Biochemist: The target is a putative secreted protein from Edaphobacter aggregans: MIELDEAAAGRPVTMQVGERVRITLPENRTTGYRWQVGGDCAGILAVEDDEAKPGSGVPGAGGERVWVFAAKAEGRCELRFESVRAWEKSSTGKTASFPVAVMKG

The starting nanobody, numbered sequentially along its chain, is: EVQLVESGGGLVQPGGSLRLSCAASGYTVRYSTNGWYRQAPGKGREFVAAIDNDGDTGYADSVKGRFTISRDNSKNTVYLQMNSLRAEDTAVYYCAASALSGYNFDYWGQGTQVTVSS

Co-folded model of the target and the binder:
């Protein structure tokens, strides 16, 4: 299992078919902003899990959002995360992108 | 190998109700954004409703208060409950899905006809 966070954004990730990556990004759901996943990874990666983890309850502490993706096929693509309000194009400009290369192994 | 299969369309009188179903395979509805679009003859494809991975919903203004999108994650199925149907709702209804949890729909079904006739 490959583990990535916001600090790893922009760095290429190499995977083999059958390998998994867990991506954790900060998300304060009380603001109404949620990470949405885009890019061109359909058919190369599949979502296996998507979980919101609330904050600890400490003032100023936000939560996290955690995805697990499985590499299903060879190819190159980019996972693009954008923090938006649901059904709106209102964005804070927060993004995180992960270039991915999946090899046959 | 993603497949979306719509069912539940048919002929109905104005003011009537229909429930559309979209049976999905090849991906998990719970982790995806799913939606319904429609296309009347001679018109472009029009957004109707969507439900994202968080369960948040959005609707076209023309259907708010009359249509309800829902999902059953255990059956990997998305529904559209259509109430108070009008002649203007006559169209082919298409199920759509994002392979990831975004708002760009990658997969489409073949459509099911809904006809609301006088």
């Amino acid at each position: 299992m490959i583990e990535l966070d916001e600090a790893a954004a922009g760095r290429p990730v190499t995977m083999q078919v059958g390998e998994r990556v867990r991506i954790t990004l900060p998300e304060n759901r009380t603001t109404g902003y949620r990470w949405q996943v885009g890019g061109d990874c359909a058919g190369i990666l599949a979502v296996e899990d998507d979980e919101a983890k609330p904050g600890s309850g400490v003032p100023g502490a936000g939560g996290e959002r955690v995805w697990v993706f499985a590499a299903k096929a060879e190819g190159r693509c980019e996972l693009r995360f954008e923090s938006v309000r649901a059904w709106e194009k209102s964005s804070t400009g927060k993004t995180a992108s992960f270039p991915v290369a999946v090899m046959k192994g | 190998e993603v497949q979306l299969v719509e069912s539940g369309g048919g002929l109905v009188q104005p003011g009537g109700s229909l429930r559309l179903s979209c049976a999905a395979s090849g991906y998990t509805v719970r982790y995806s954004t799913n939606g319904w679009y429609r296309q009347a003859p001679g018109k472009g494809r029009e957004f109707v409703a969507a439900i994202d991975n968080d369960g948040d919903t959005g609707y076209a203004d023309s259907v708010k208060g009359r249509f309800t999108i829902s999902r059953d994650n255990s059956k990997n199925t998305v529904y559209l409950q259509m109430n108070s149907l009008r002649a203007e709702d006559t169209a082919v209804y298409y199920c759509a899905a994002s392979a990831l949890s975004g708002y760009n729909f990658d997969y489409w079904g073949q459509g099911t006809q809904v006809t609301v006739s006088s």

Structural biologist: Every structure and binding effect we discuss is predicted by computation rather than measured.

Biochemist: What does the binder mutation G102->R, in CDR3, do?

Structural biologist: Predicted affinity falls. Glycine makes a backbone hydrogen bond with target V37, but the mutant cannot be placed reliably, so its contacts offer no explanation.

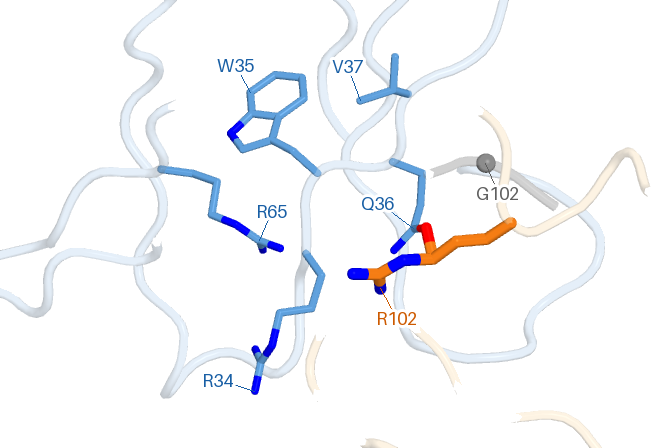
G102->R near target Q36 and V37, with the old side chain gray, the new one orange and target residues blue. In every panel, a dashed line is a polar contact in that particular model; some don't hold up in repeat predictions, and the text doesn't count them.

Biochemist: And D54->N in CDR2 with A99->M in CDR3?

Structural biologist: Predicted binding is weaker. D54 forms salt bridges with target R29 and R34, while A99 touches target A42. The mutant's pose is uncertain; losing the charge may hurt, but either mutation could be responsible.

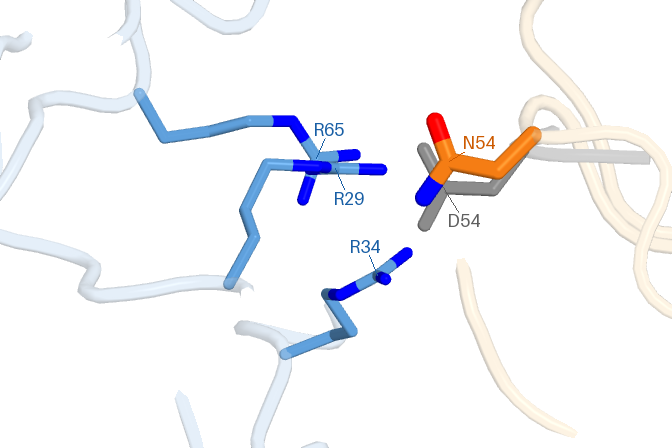
D54->N overlaid on the earlier pose, near target R29 and R34.

Biochemist: What about Y31->T in CDR1?

Structural biologist: It is inferior by the score. Tyrosine lies along the target strand from V47 to D50. Threonine probably covers less of it, though no dependable pose emerges.

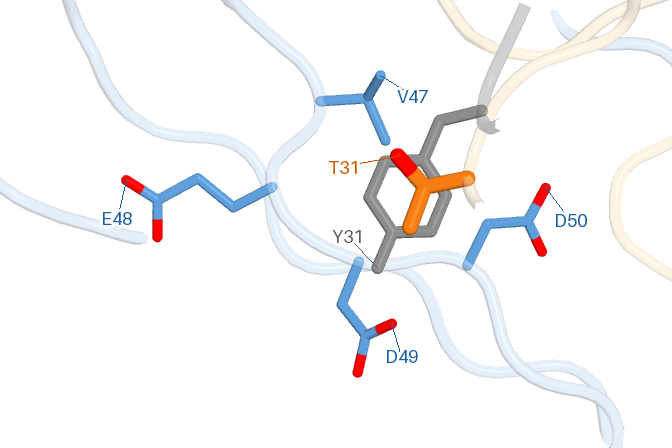
Y31->T beside target V47 to D50.

Biochemist: How does G58->K in CDR2 fare?

Structural biologist: Predicted affinity rises sharply, making this our template, the design later mutants build on. Glycine hardly reaches target W87, whereas lysine rests against it, plausibly through its long hydrocarbon stem. Binder N53 and S101 also gain hydrogen bonds to target Q36, although some contacts elsewhere disappear.

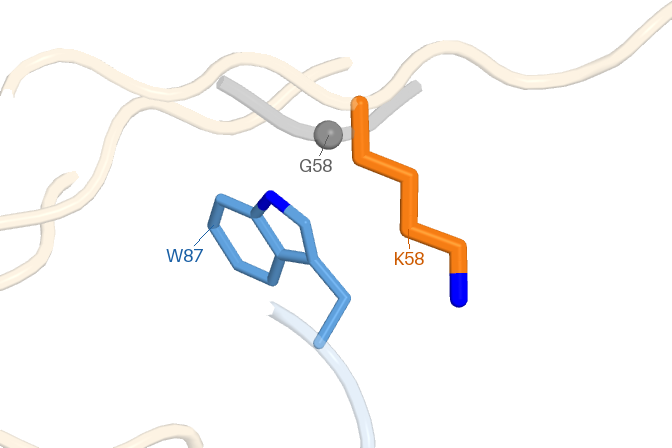
G58->K beside target W87.

Biochemist: And K58->I?

Structural biologist: Predicted binding is about unchanged, so lysine stays. Isoleucine also lies against target W87, suggesting that packing matters more here than charge.

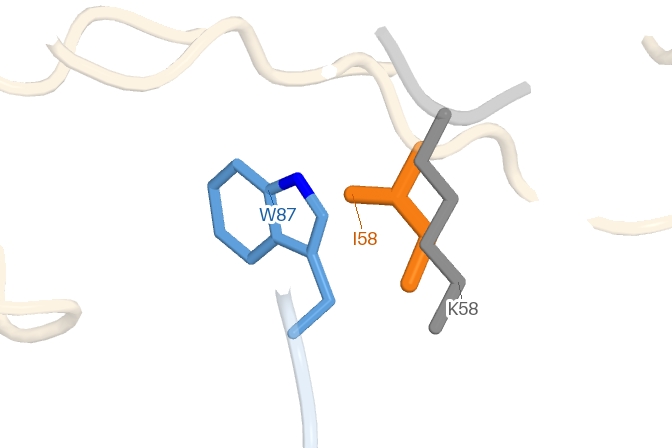
K58->I beside target W87.

Biochemist: What happens with Y103->D in CDR3?

Structural biologist: Predicted affinity falls steeply. Tyrosine hydrogen-bonds to target Q36 and contacts A86, W87 and K89. The mutant has no trustworthy pose, but a small, charged group is unlikely to replace that ring's packing.

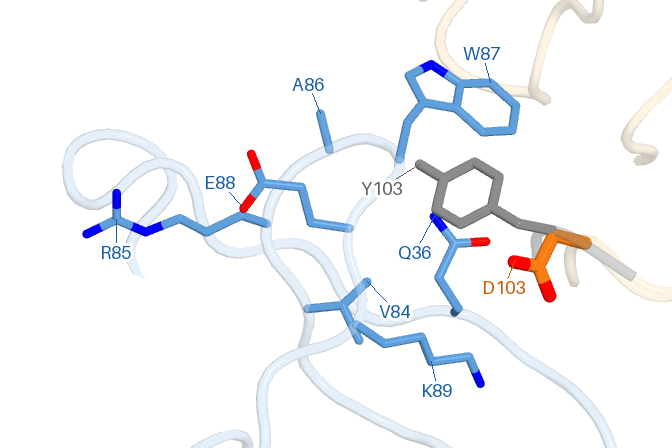
Y103->D near target Q36, W87 and K89.

Biochemist: And D52->N in CDR2?

Structural biologist: The score is essentially level, and the template keeps aspartate. Both similarly shaped residues touch target W87, so the charge seems dispensable.

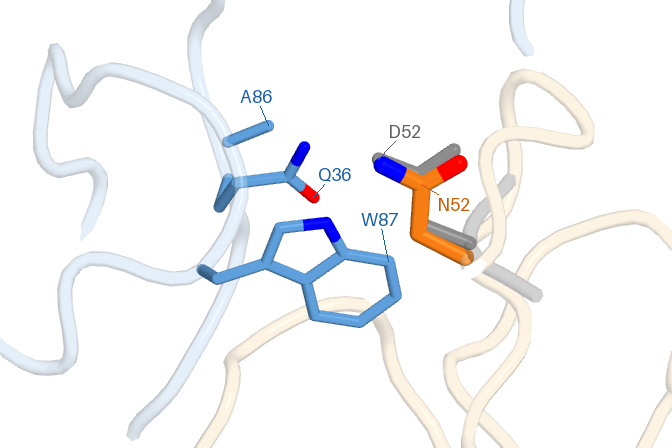
D52->N near target Q36, A86 and W87.

Biochemist: What does Y31->P do?

Structural biologist: The modelled interface deteriorates. Proline still meets target V47 to D50, but the hydrogen bond to the E48 backbone goes. The pose shifts, and despite new contacts elsewhere, binder T33 and A50 leave target W87, which may explain the cost.

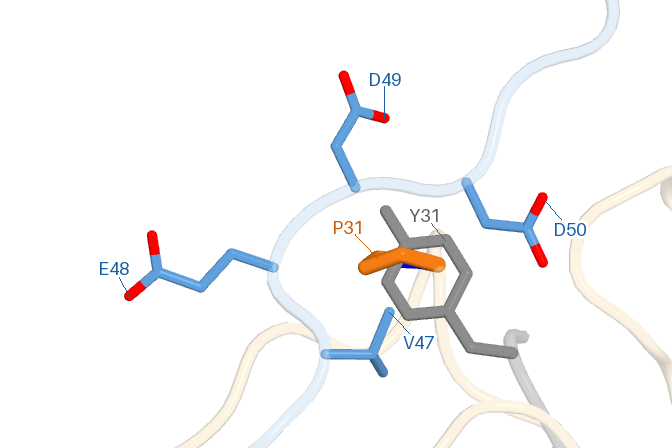
Y31->P beside target V47 to D50.

Biochemist: And K58->G together with G102->S?

Structural biologist: This is expected to be a much weaker binder. In the template, K58 touches target W87 and the G102 backbone bonds to target Q36; the mutant's placement is unreliable. Undoing the earlier gain at 58 could account for this, leaving serine's effect unknown.

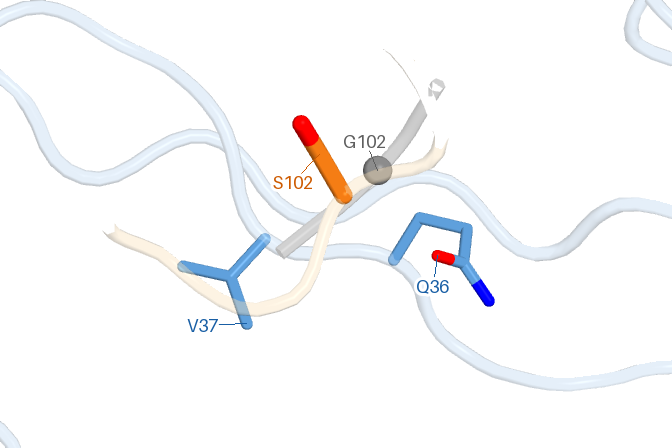
G102->S near target Q36 and V37.

Biochemist: How about Y103->T?

Structural biologist: Predicted binding is far weaker. Threonine keeps target W87 but loses Q36, A86 and K89. Binder N53 and S101 also lose their bonds to target Q36, so the tyrosine may support that whole network.

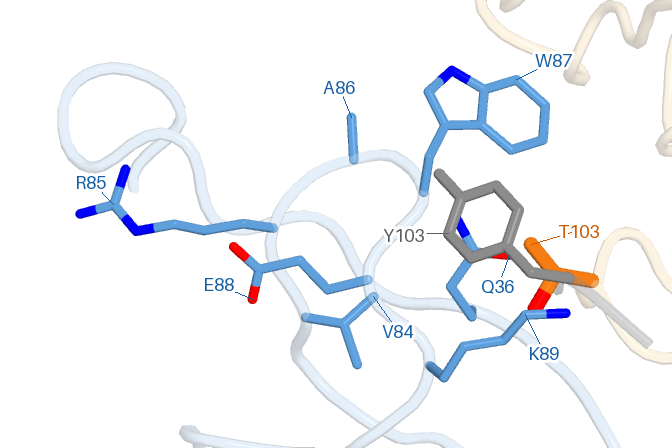
Y103->T near target Q36, W87 and K89.

Biochemist: And A50->L in CDR2?

Structural biologist: The modelled interface deteriorates greatly. Leucine touches target W87 as alanine does, but binder T33 loses that ring, and binder N53 and S101 lose their bonds to target Q36. The extra bulk probably disturbs a close fit.

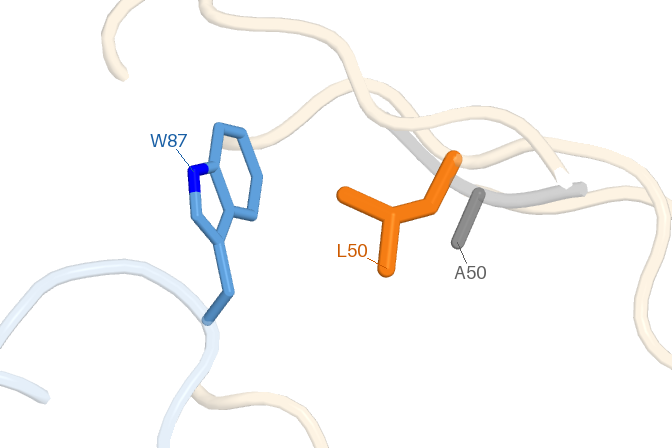
A50->L beside target W87.

Biochemist: What comes of Y31->Q?

Structural biologist: It is far inferior by the score. Glutamine retains target V47 and the bond to the E48 backbone, but no longer lies along E48 to D50. Hydrogen bonding apparently cannot substitute for the ring's broad surface.

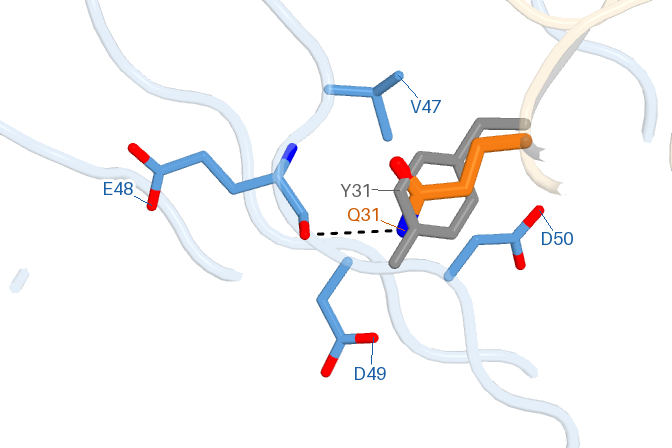
Y31->Q beside target V47 to D50.

Biochemist: And D56->M in CDR2 with L100->F in CDR3?

Structural biologist: The modelled interface improves, and both enter the template. Aspartate only grazes target W87, while methionine rests on A86. Leucine contacts just target V37, whereas phenylalanine also reaches C41, A42, L45, V47, F69 and L79. Filling this hydrophobic pocket is a plausible explanation, but neither mutation is tested alone.

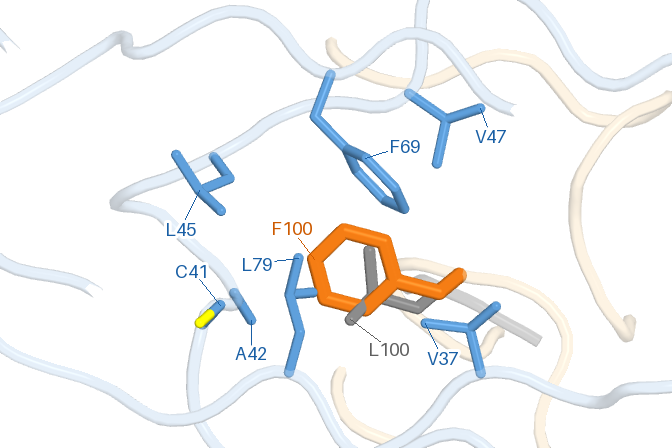
L100->F among target V37, L45, F69 and L79.

Biochemist: What about K58->H?

Structural biologist: Predicted affinity falls. Histidine keeps the contact with target W87 and adds a hydrogen bond, but binder T33 and D52 lose that tryptophan. A rigid ring may fit less comfortably than an aliphatic chain.

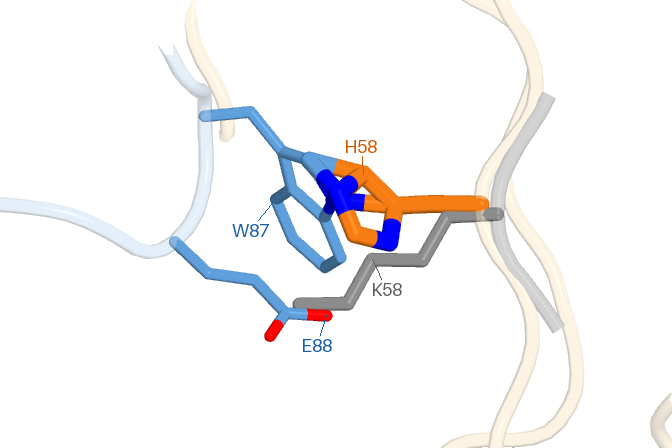
K58->H near target W87 and E88.

Biochemist: And D106->L in CDR3?

Structural biologist: Predicted affinity holds roughly steady, so the template stands. Aspartate touches target A42 and leucine scarcely does, suggesting that this contact contributes little.

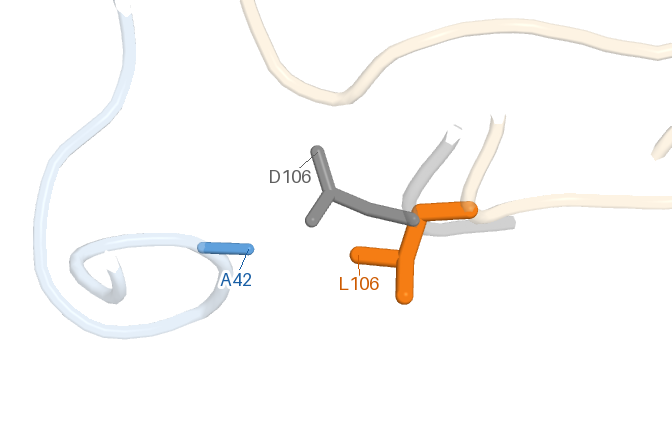
D106->L near target A42.

Biochemist: How does T33->N in CDR1 fare with F100->Y?

Structural biologist: Predicted binding is much weaker. Asparagine preserves threonine's contact with target W87 and adds a bond to Q36. Tyrosine stays in the pocket, bonding to the backbone of target C41 and L45. Burying polar groups may cost more than these bonds repay, though the mutations' effects cannot be separated.

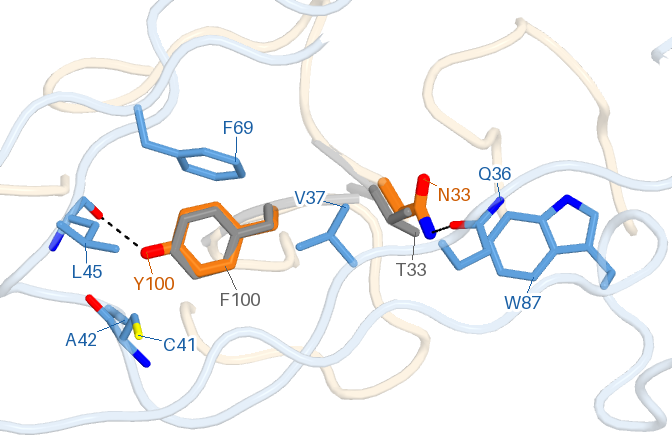
F100->Y and T33->N near target Q36, C41, L45 and W87.

Biochemist: And Y103->V?

Structural biologist: This mutant is expected to be a weaker binder. Valine contacts target W87 and K89 but lacks tyrosine's hydrogen bonds to Q36 and the W87 backbone. Hydrophobicity alone seems insufficient.

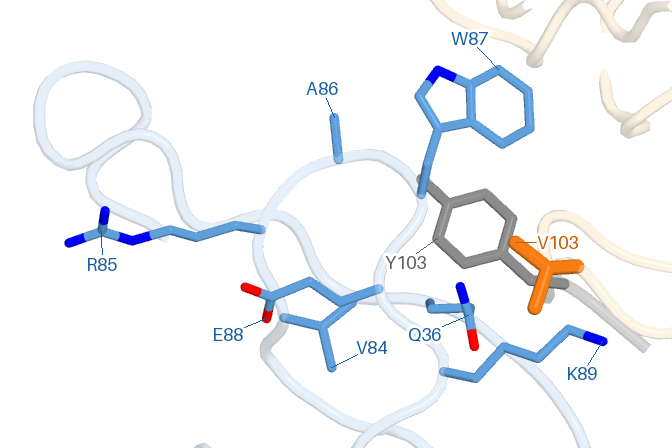
Y103->V near target Q36, W87 and K89.

Biochemist: What about T33->F with S101->I in CDR3?

Structural biologist: The modelled interface deteriorates severely. Phenylalanine touches target Q36 as well as W87, while isoleucine trades serine's hydrogen bonds to target Q36 and V37 for packing against V37. Binder Y103 also loses its bond to target Q36. Crowding, lost bonds or both could be responsible.

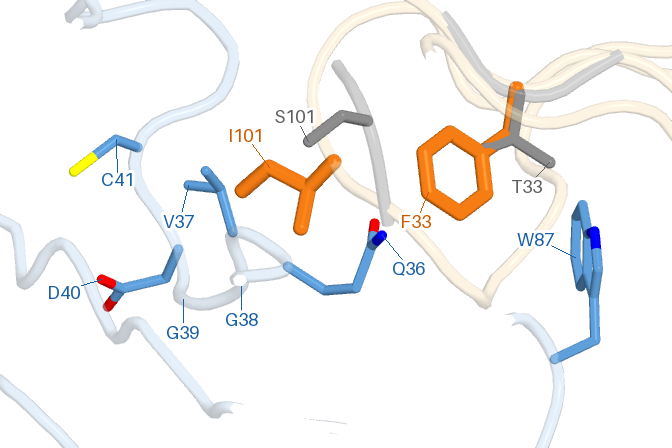
S101->I and T33->F near target Q36, V37 and W87, with the old binder overlaid on the new pose.

Biochemist: And G102->R on the current template?

Structural biologist: Predicted affinity rises, and the mutation is kept. Arginine preserves glycine's backbone bond with target V37, touches G38, forms a salt bridge with E82 and bonds to the backbone of E88 and K89. The same mutation is inferior by the score in the starting design, so perhaps the intervening changes position the loop to reach these partners.

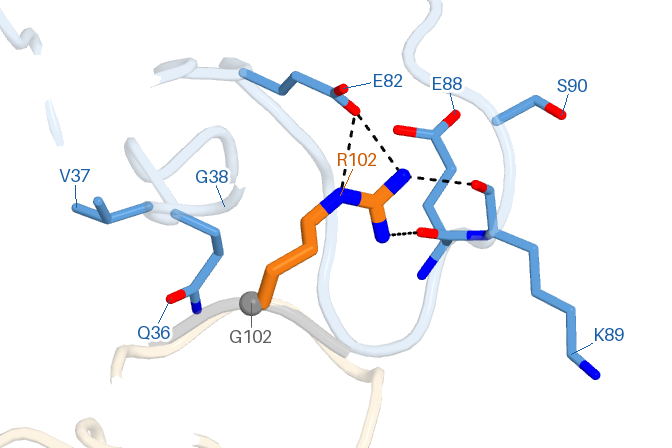
G102->R near target V37, E82, E88 and K89.

Biochemist: Which design is best overall?

Structural biologist: The one carrying D56->M, G58->K, L100->F and G102->R. Its interface is confidently modelled, and its predicted binding is far stronger than at the start: EVQLVESGGGLVQPGGSLRLSCAASGYTVRYSTNGWYRQAPGKGREFVAAIDNDGMTKYADSVKGRFTISRDNSKNTVYLQMNSLRAEDTAVYYCAASAFSRYNFDYWGQGTQVTVSS

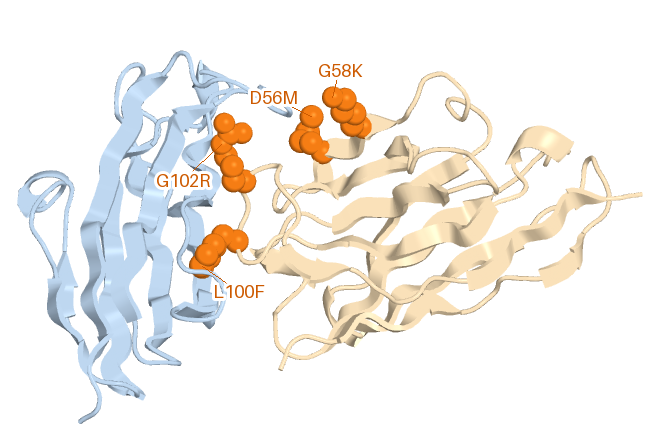
The final complex, with the target pale blue, the binder pale orange and side chains that differ from the start as orange spheres.

Biochemist: So what does this target want from a binder?

Structural biologist: The predictions favor a close fit around target W87, with an aliphatic stretch at binder position 58, from lysine or isoleucine, a small alanine at 50 and tyrosine at 103. That tyrosine joins binder N53 and S101 in hydrogen bonding to target Q36. They also favor binder Y31 along the target's V47 to D50 strand and, as a pair, binder F100 in the hydrophobic pocket and M56 against target A86.

With those in place, arginine at binder 102 suits target E82. Binder D54 complements target R29 and R34, although its contribution is not isolated, while binder positions 52 and 106 tolerate the changes tried.

The predictions disfavor replacing the tyrosines at binder 31 and 103, adding bulk at 50, or placing glycine or histidine at 58. Less certainly, since the evidence comes from double mutants, they discourage a hydroxyl on the ring at 100 and changes to T33 or S101. Extra hydrogen bonds alone do not ensure stronger predicted binding.